Designing an Antibody Fv Against a MazG-like Protein

The target is a MazG-like family protein from Clostridium.

Target sequence: MDIKISLIENSINKIVSTALEQMEGTIKPTISKREGIVKLGTISEFILTLYEKAKENGINDNELEKIWDLKRKSDDNLQMLFEELYLD

Starting antibody, heavy chain (HC) and light chain (LC), each numbered sequentially along the chain: VH: QVQLQQSGAELVKPGASVKLSCTPSGFISDNLSIQWVKQRPEQGLEWIGRIRINTGNTKYDPKFQGKATITADTSSNTAYLQLSSLTSEDTAVYYCASYGYGRFVGGALAYWGQGTTVTVSS VL: DIEMTQSPSSLGVSVGEKVTMSCKSSQNLYLEDFKGNALAWYQQKPGQSPKLLIYWASRRYSGVPDRFTGTGSGTDFTLTISSVKAEDLAVYYCQQYKSSPLTFGAGTKLELK

Co-folded model of the target and the binder:
């Protein structure tokens, strides 16, 4: 299975950026911040599954690192949103 | 290697102020939040407050407002805890801590500095 | 503020025994958005910083041995050590993170008989 990690990375970053912008839009928010955090959680689970499948399929370490960096960024965003929504 | 490095022990007099530091290393994040926790032997662990290093945004337990001032320097990636008007009740170990790195842990504190002992004595 | 109550305050055990300790919160810690309880457990050995053991009430943090198990929900939580080792002698703290301020229990000290 050929995985174009750069295309997946680009798509995930756009989805994350769009969800963040939809939540932070003060004039026309399209989703609530709670809906956004749940969606980002789902994205994080997807990235983890992708990482595990890529590792099982012998994807090289450089590409595995890219997927893990997506996971780390997604979880870091989740972490800050959690602080903002529940601990602010 | 993710670490939180804290400044050294302080021996100070009542009424003085002290400024403690916490320097993260090995974190690759624009969203680092540093928590400060006080521990007295009989009182256990008390959350003081936190700061987002990149924005300077702070939150305090109301119990520590007026006692604690949390700041950060983004150029050195360092968080600070200043304690003012020191009394014997301020004698404690002060930890900095952070949430997970590369792992969402909610509000659990996954990384802890080594602690800084502050001793207030007359 | 959410109050956290731990019991017992100290507990004497022999190596190899199963140990349980209790943590109760003054408010329900369940967060529907995460389908989880906002509770963590920490181990603190003398002269050391706390170490995260459990988050979301039941998830072990990285590197934590599987003899440590968190259970419970709502307001009642338990940490279990299935077979105590000498290196497990410490004070154990629970912590809620449902709301600010973050608050901790007073701890349960695990001692060797």
């Amino acid at each position: 299975m050929d995985i174009k990690i750069s295309l997946i990375e680009n798509s995930i970053n756009k989805i994350v950026s769009t969800a963040l912008e939809q939540m932070e839009g003060t004039i026309k928010p399209t989703i609530s911040k709670r809906e956004g955090i749940v969606k980002l959680g789902t994205i994080s689970e997807f990235i983890l599954t992708l990482y595990e499948k890529a590792k099982e399929n012998g994807i090289n370490d450089n590409e595995l690192e890219k997927i893990w960096d997506l996971k780390r960024k997604s979880d870091d965003n989740l972490q800050m949103l959690f602080e903002e929504l529940y601990l602010d | 290697q993710v670490q939180l490095q804290q400044s050294g022990a302080e021996l100070v007099k009542p009424g003085a102020s002290v400024k403690l530091s916490c320097t993260p290393s090995g974190f690759i994040s624009d969203n680092l939040s540093i928590q400060w926790v006080k521990q007295r032997p009989e009182q256990g662990l008390e959350w003081i407050g936190r700061i987002r290093i990149n924005t300077g945004n702070t939150k305090y337990d109301p119990k520590f407002q007026g006692k604690a001032t949390i700041t950060a320097d983004t150029s050195s990636n360092t968080a600070y805890l200043q304690l003012s008007s020191l009394t014997s009740e301020d004698t404690a170990v002060y930890y900095c801590a952070s949430y997970g790195y590369g792992r969402f842990v909610g509000g659990a504190l996954a990384y802890w500095g080594q602690g800084t002992t502050v001793t207030v004595s007359s | 503020d959410i109050e956290m109550t731990q019991s017992p305050s100290s507990l004497g055990v022999s190596v190899g025994e199963k140990v349980t300790m209790s943590c109760k919160s003054s408010q329900n810690l369940y967060l529907e958005d995460f389908k989880g309880n906002a509770l963590a457990w920490y181990q603190q050995k003398p002269g050391q910083s706390p170490k995260l053991l459990i988050y979301w009430a039941s998830r072990r943090y990285s590197g934590v041995p599987d003899r440590f198990t968190g259970t419970g929900s709502g307001t009642d939580f338990t940490l279990t050590i299935s077979s105590v080792k000498a290196e497990d002698l410490a004070v154990y703290y629970c912590q809620q993170y449902k709301s600010s301020p973050l608050t901790f229990g007073a701890g349960t000290k695990l001692e060797l008989k």

Every structure and every effect on binding described here is computed, read from how a structure prediction model scores the interface, and none of it is measured.

1. The first design carries the mutation HC Gly106Ile, in the CDR-H3 loop. Glycine has no side chain to offer, and at this position its contact is a hydrogen bond from its backbone to target Gln79. The mutation is predicted to boost binding, so this design becomes the incumbent. The backbone hydrogen bond disappears, and the isoleucine side chain now packs against target Leu78 and Phe82. The likely reason is hydrophobic: a greasy side chain covers greasy target residues that glycine leaves uncovered. Some contacts in CDR-H1 shift as well, so the gain may not be entirely local.

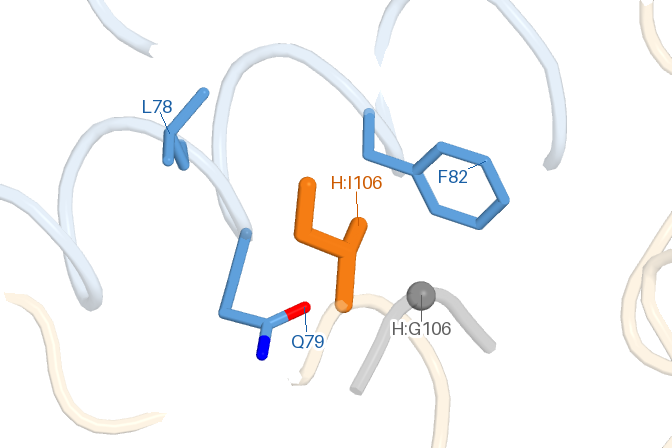
HC Gly106Ile with target Leu78, Gln79 and Phe82; the old side chain is gray, the new one orange and the target's residues blue. Each close-up shows one of several predicted models, with close polar atoms joined by dashes; the text counts only contacts that most of the models share.

2. Next comes HC Arg103Ile, also in CDR-H3. In the incumbent, Arg103 forms salt bridges with target Glu45 and Glu52 and lies against target Leu48. Replacing it is predicted to be deleterious, and the incumbent stays. Isoleucine keeps the contact with Leu48 but has no charge to pair with the two glutamates. Losing that pairing probably costs more than the remaining hydrophobic contact can repay.

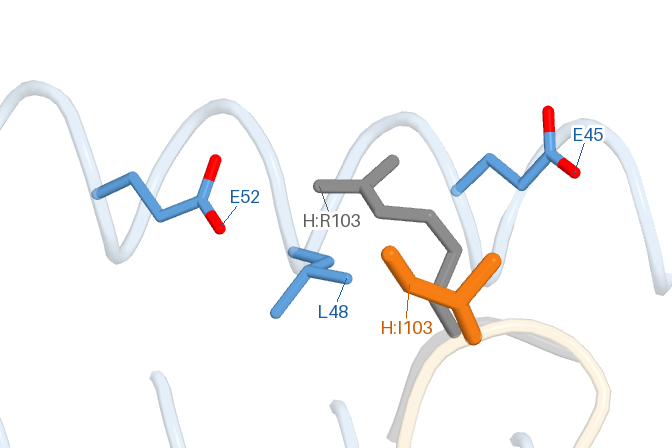
HC Arg103Ile with target Glu45, Leu48 and Glu52.

3. The light chain gets its turn with LC Phe34Leu, in CDR-L1. Phe34 sits among target Ile37, Phe82 and Tyr86, a largely hydrophobic patch. This mutation is predicted to be neutral, and the incumbent is kept. Leucine touches the same three target residues. It is smaller and not aromatic, but it is still hydrophobic, which may be all this spot asks for.

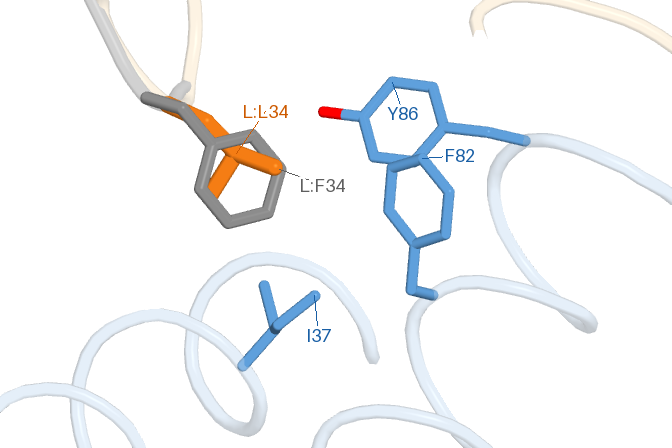
LC Phe34Leu with target Ile37, Phe82 and Tyr86.

4. LC Asp33Val changes the neighboring residue in CDR-L1. Asp33 makes a salt bridge with target Arg34 and a hydrogen bond to target Tyr86, and packs against both. On paper that is a lot to give up, yet the predicted effect on binding is about nil. The incumbent does not change. Valine still rests against Arg34 but can make neither polar interaction. One inference is that these polar contacts add little to the predicted binding here.

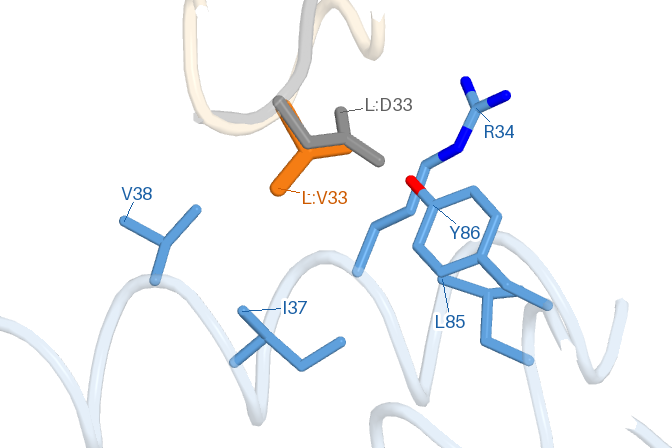
LC Asp33Val with target Arg34, Ile37, Val38, Leu85 and Tyr86.

5. Back in CDR-H3, the mutation is HC Tyr99Asn. Tyr99 packs on target Gln79 and Glu83 and also hydrogen-bonds to Glu83. Swapping it for asparagine is predicted to be beneficial, and the new design takes over as the incumbent, carrying both HC Gly106Ile and HC Tyr99Asn. Asparagine gives up Glu83, keeps its contact with Gln79 and gains a hydrogen bond to target Asp76. A compact polar side chain plausibly suits this acidic, polar surroundings better than a bulky aromatic ring. Nearby, HC Asn31 moves from target Asp76 to target Met80, which may also play a part.

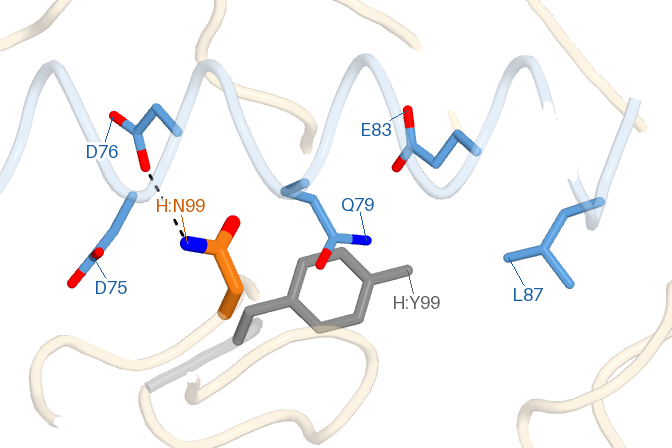
HC Tyr99Asn with target Asp75, Asp76, Gln79, Glu83 and Leu87.

6. HC Ile106Leu revisits the position changed in the first design. Ile106 packs on target Leu78 and Phe82, and leucine has the same atoms in a different branching pattern. Even so, the mutation is predicted to diminish binding by a large margin, and the incumbent holds. Leucine touches Leu78 and Phe82 and adds Gln79, so its own contacts do not explain the drop. Side-chain shape may matter here, since hydrophobicity barely differs. HC Asp30, in CDR-H1, also loses a salt bridge with target Lys73.

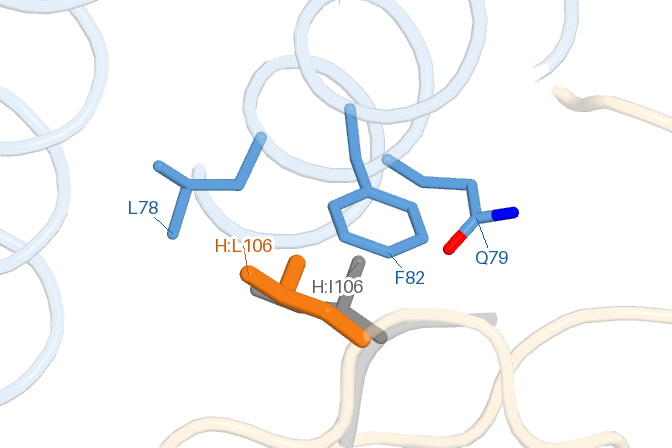
HC Ile106Leu with target Leu78, Gln79 and Phe82.

7. HC Arg50Ala removes a long, charged side chain from CDR-H2. Arg50 packs on target Glu83 and forms salt bridges with both Glu83 and Asp88. The mutation is predicted to be strongly deleterious, and the incumbent stands. Alanine makes no lasting contact with the target. The simplest reading is that two acidic target residues lose their positively charged partner.

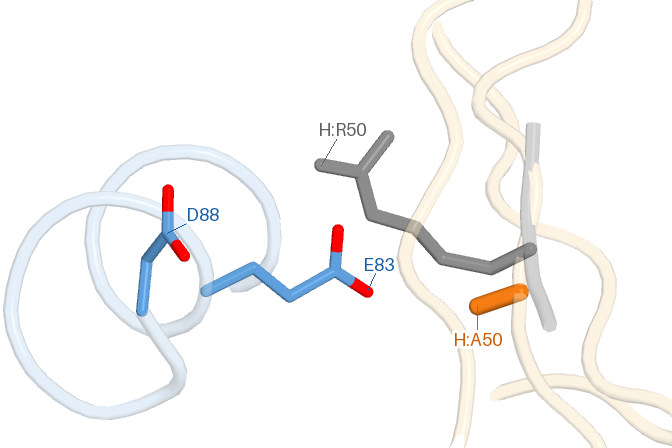
HC Arg50Ala with target Glu83 and Asp88.

8. HC Ser33Val, in CDR-H1, replaces a small polar residue with a larger, nonpolar one. Ser33 hydrogen-bonds to target Glu83. The result is predicted to be deleterious, and the incumbent remains. Valine packs on target Gln79 and Glu83, while HC Arg50 loses its salt bridge with target Asp88 and HC Arg52 loses the one with Glu83. The added bulk may disturb these neighboring arginines.

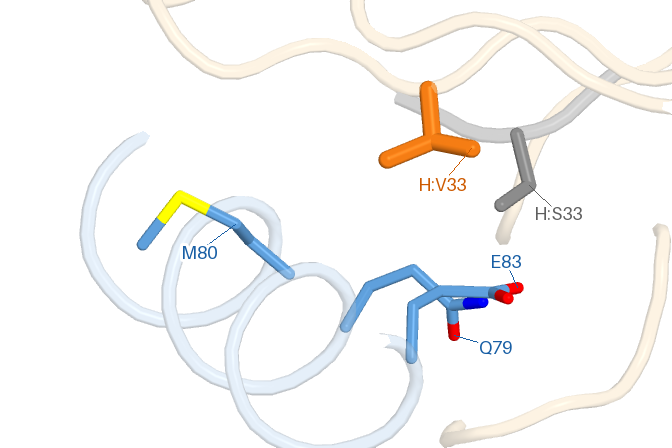
HC Ser33Val with target Gln79, Met80 and Glu83.

9. In CDR-L1, LC Leu31Ile trades one hydrophobic side chain for another of equal size. Leu31 packs on target Phe82 and Tyr86. Predicted binding hardly moves, so the mutation counts as neutral and the incumbent is unchanged. Isoleucine meets the same two target residues, and similar hydrophobic character is probably enough at this position.

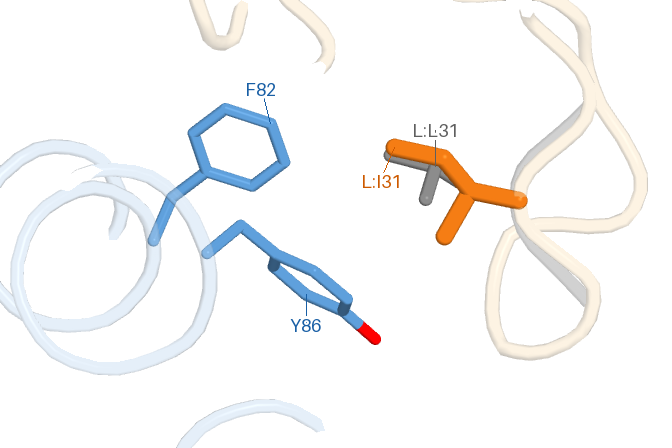
LC Leu31Ile with target Phe82 and Tyr86.

10. HC Ile106Gly puts the original glycine back into CDR-H3, this time alongside HC Tyr99Asn. What is at stake is the packing of Ile106 on target Leu78 and Phe82. This reversal is predicted to diminish binding severely, leaving the incumbent in place. The glycine backbone regains its hydrogen bond to target Gln79, and HC Phe104 and LC Trp56 move onto target Phe82. None of this appears to make up for the missing hydrophobic side chain.

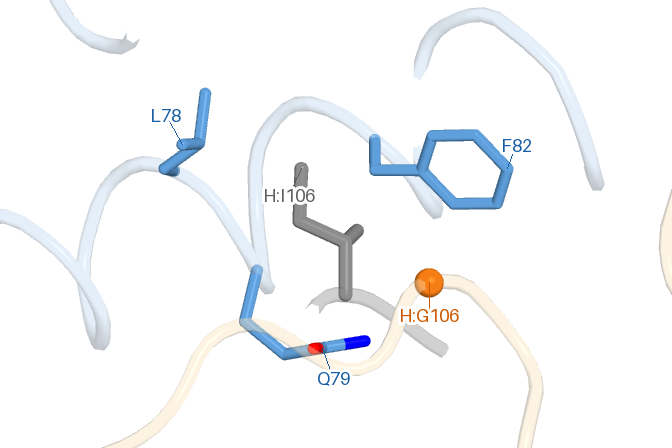
HC Ile106Gly with target Leu78, Gln79 and Phe82.

11. HC Ser33Leu tests a still larger hydrophobic residue in CDR-H1, again at the expense of the serine's hydrogen bond to target Glu83. It is predicted to be highly deleterious, and the incumbent survives. Leucine packs on target Gln79 and Glu83, but HC Arg50 loses its packing on Glu83 and its salt bridge with target Asp88. As with valine, bulk beside the arginines is a plausible culprit.

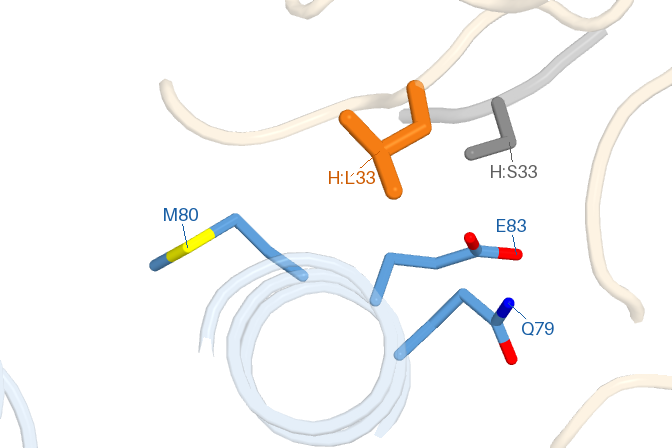
HC Ser33Leu with target Gln79, Met80 and Glu83.

12. HC Ser33Ala strips away only the hydroxyl group, and with it the hydrogen bond to target Glu83. The effect is predicted to be neutral, and the incumbent is retained. Alanine makes only slight contact with Glu83. Losing the hydrogen bond therefore seems affordable, which suggests that the trouble with valine and leucine comes from their size.

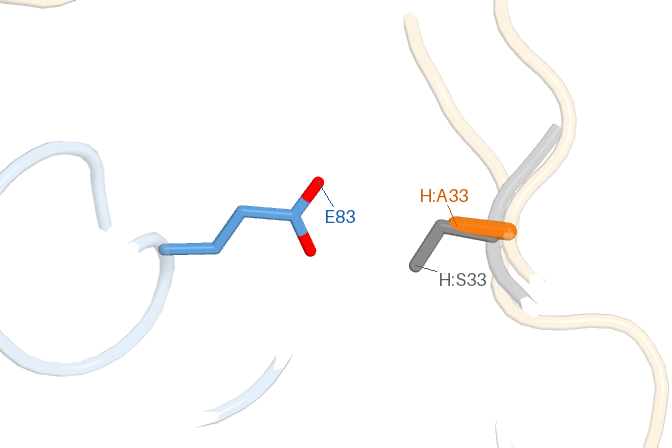
HC Ser33Ala with target Glu83.

13. HC Gly102Gln adds a long polar side chain in CDR-H3. The backbone of Gly102 hydrogen-bonds to target Lys71 and Asp75. Binding is predicted to fall sharply, and the incumbent stays put. Glutamine has only marginal contact with Lys71 and Asp75. HC Asp30 and Asn31 pick up hydrogen bonds to target Asp76, but HC Phe27 leaves target Asp69 and Arg72. A side chain probably takes up room that the loop needs to bring its backbone close.

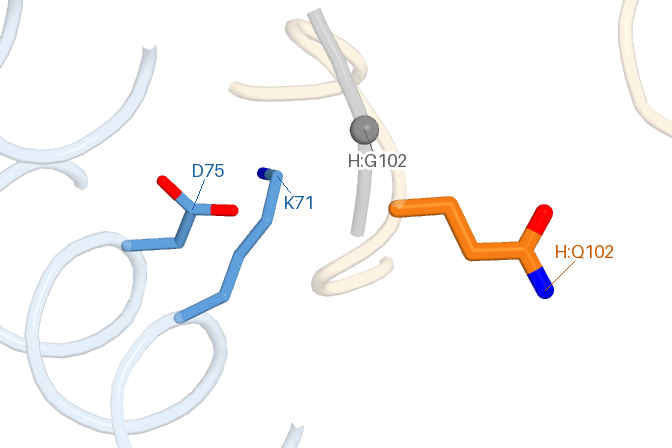
HC Gly102Gln with target Lys71 and Asp75.

14. HC Gly102Asn tries a shorter polar side chain at the same place, where the same backbone hydrogen bonds to target Lys71 and Asp75 are at risk. This mutation, too, is predicted to be strongly deleterious, and the incumbent carries on. Asparagine scarcely meets either target residue, and HC Phe27 again loses its packing on Asp69 and Arg72. Even a modest side chain seems to be too much here.

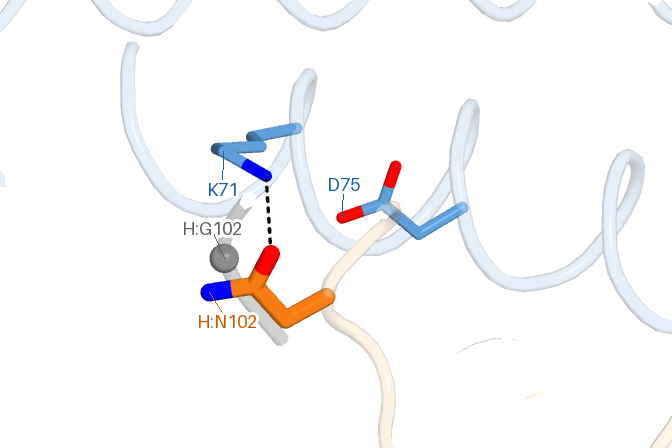
HC Gly102Asn with target Lys71 and Asp75.

15. HC Tyr101Arg exchanges an aromatic residue in CDR-H3 for a positively charged one. Tyr101 packs on target Trp68, Arg72, Asp75 and Asp76, and hydrogen-bonds to Asp76. The change is predicted to diminish binding greatly, and the incumbent is not displaced. Arginine keeps only Arg72 as a neighbor, and both carry a positive charge. Repulsion between them, together with the lost aromatic packing, is the likely cause.

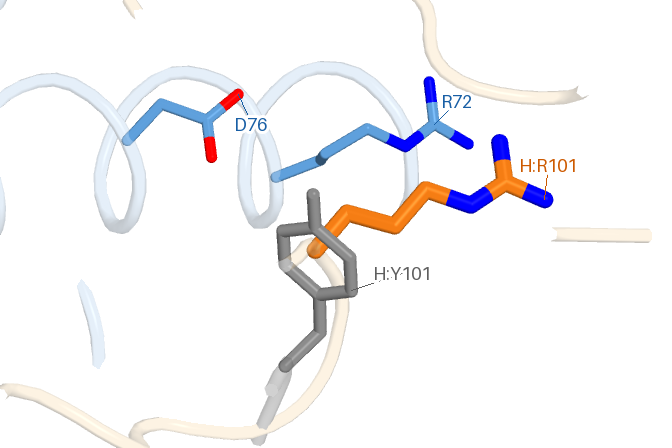
HC Tyr101Arg with target Arg72 and Asp76, the old binder laid onto the new pose.

16. HC Arg103His returns to a CDR-H3 position seen earlier. In the incumbent, Arg103 packs on target Glu45 and Leu48 and forms a salt bridge with Glu45. Histidine is predicted to be markedly deleterious, so the incumbent stays. It reaches Leu48 but not Glu45. Histidine is shorter than arginine and mostly uncharged at neutral pH, which makes it a poor substitute for pairing with a glutamate.

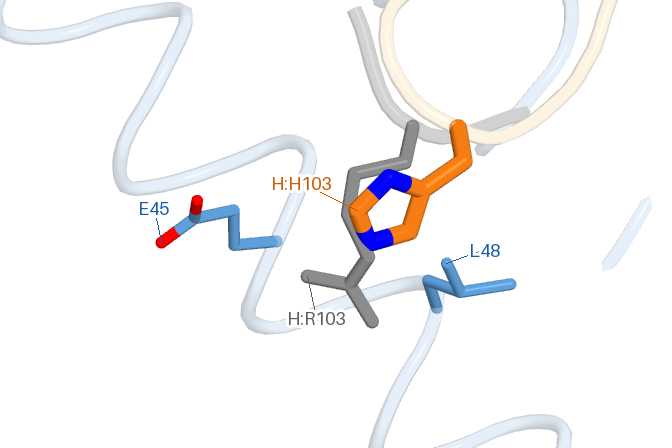
HC Arg103His with target Glu45 and Leu48.

The best design overall is the starting antibody with two mutations, HC Gly106Ile and HC Tyr99Asn, and it is predicted to bind better than the start.

Final sequence: VH: QVQLQQSGAELVKPGASVKLSCTPSGFISDNLSIQWVKQRPEQGLEWIGRIRINTGNTKYDPKFQGKATITADTSSNTAYLQLSSLTSEDTAVYYCASNGYGRFVIGALAYWGQGTTVTVSS VL: DIEMTQSPSSLGVSVGEKVTMSCKSSQNLYLEDFKGNALAWYQQKPGQSPKLLIYWASRRYSGVPDRFTGTGSGTDFTLTISSVKAEDLAVYYCQQYKSSPLTFGAGTKLELK

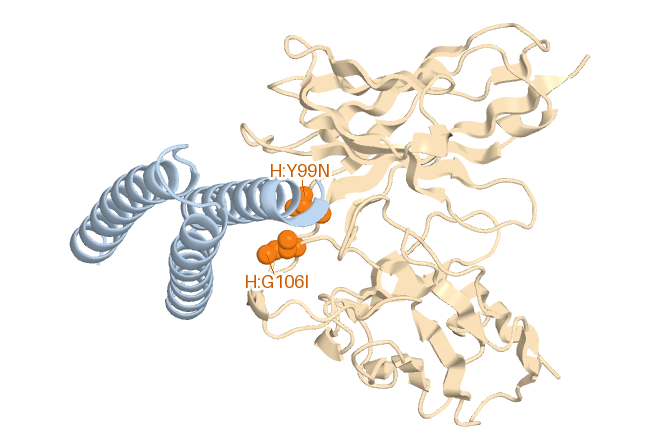
The whole final complex, with the target pale blue, the binder pale orange and the side chains that differ from the start shown as orange spheres.

What does this target want from a binder? The predictions favor a heavy chain that matches an acidic surface with a greasy strip beside it. Arginine is favored at HC 50, facing target Glu83 and Asp88, and at HC 103, facing Glu45; every replacement tried at either position is predicted to hurt. HC 101 favors tyrosine over arginine, which sits too near target Arg72. HC 106 favors isoleucine against target Leu78 and Phe82; glycine and leucine both fare worse, though the contacts do not say why leucine does. HC 99 favors asparagine over tyrosine.

Size is the main thing to avoid. HC 102 should stay glycine, and HC 33 should stay small, as serine or alanine. The light chain is more forgiving: LC 31 and 34 accept the hydrophobic swaps tried, and LC 33 tolerates valine in place of aspartate. Other contact positions, such as HC Arg52, are never mutated here, so their importance remains open.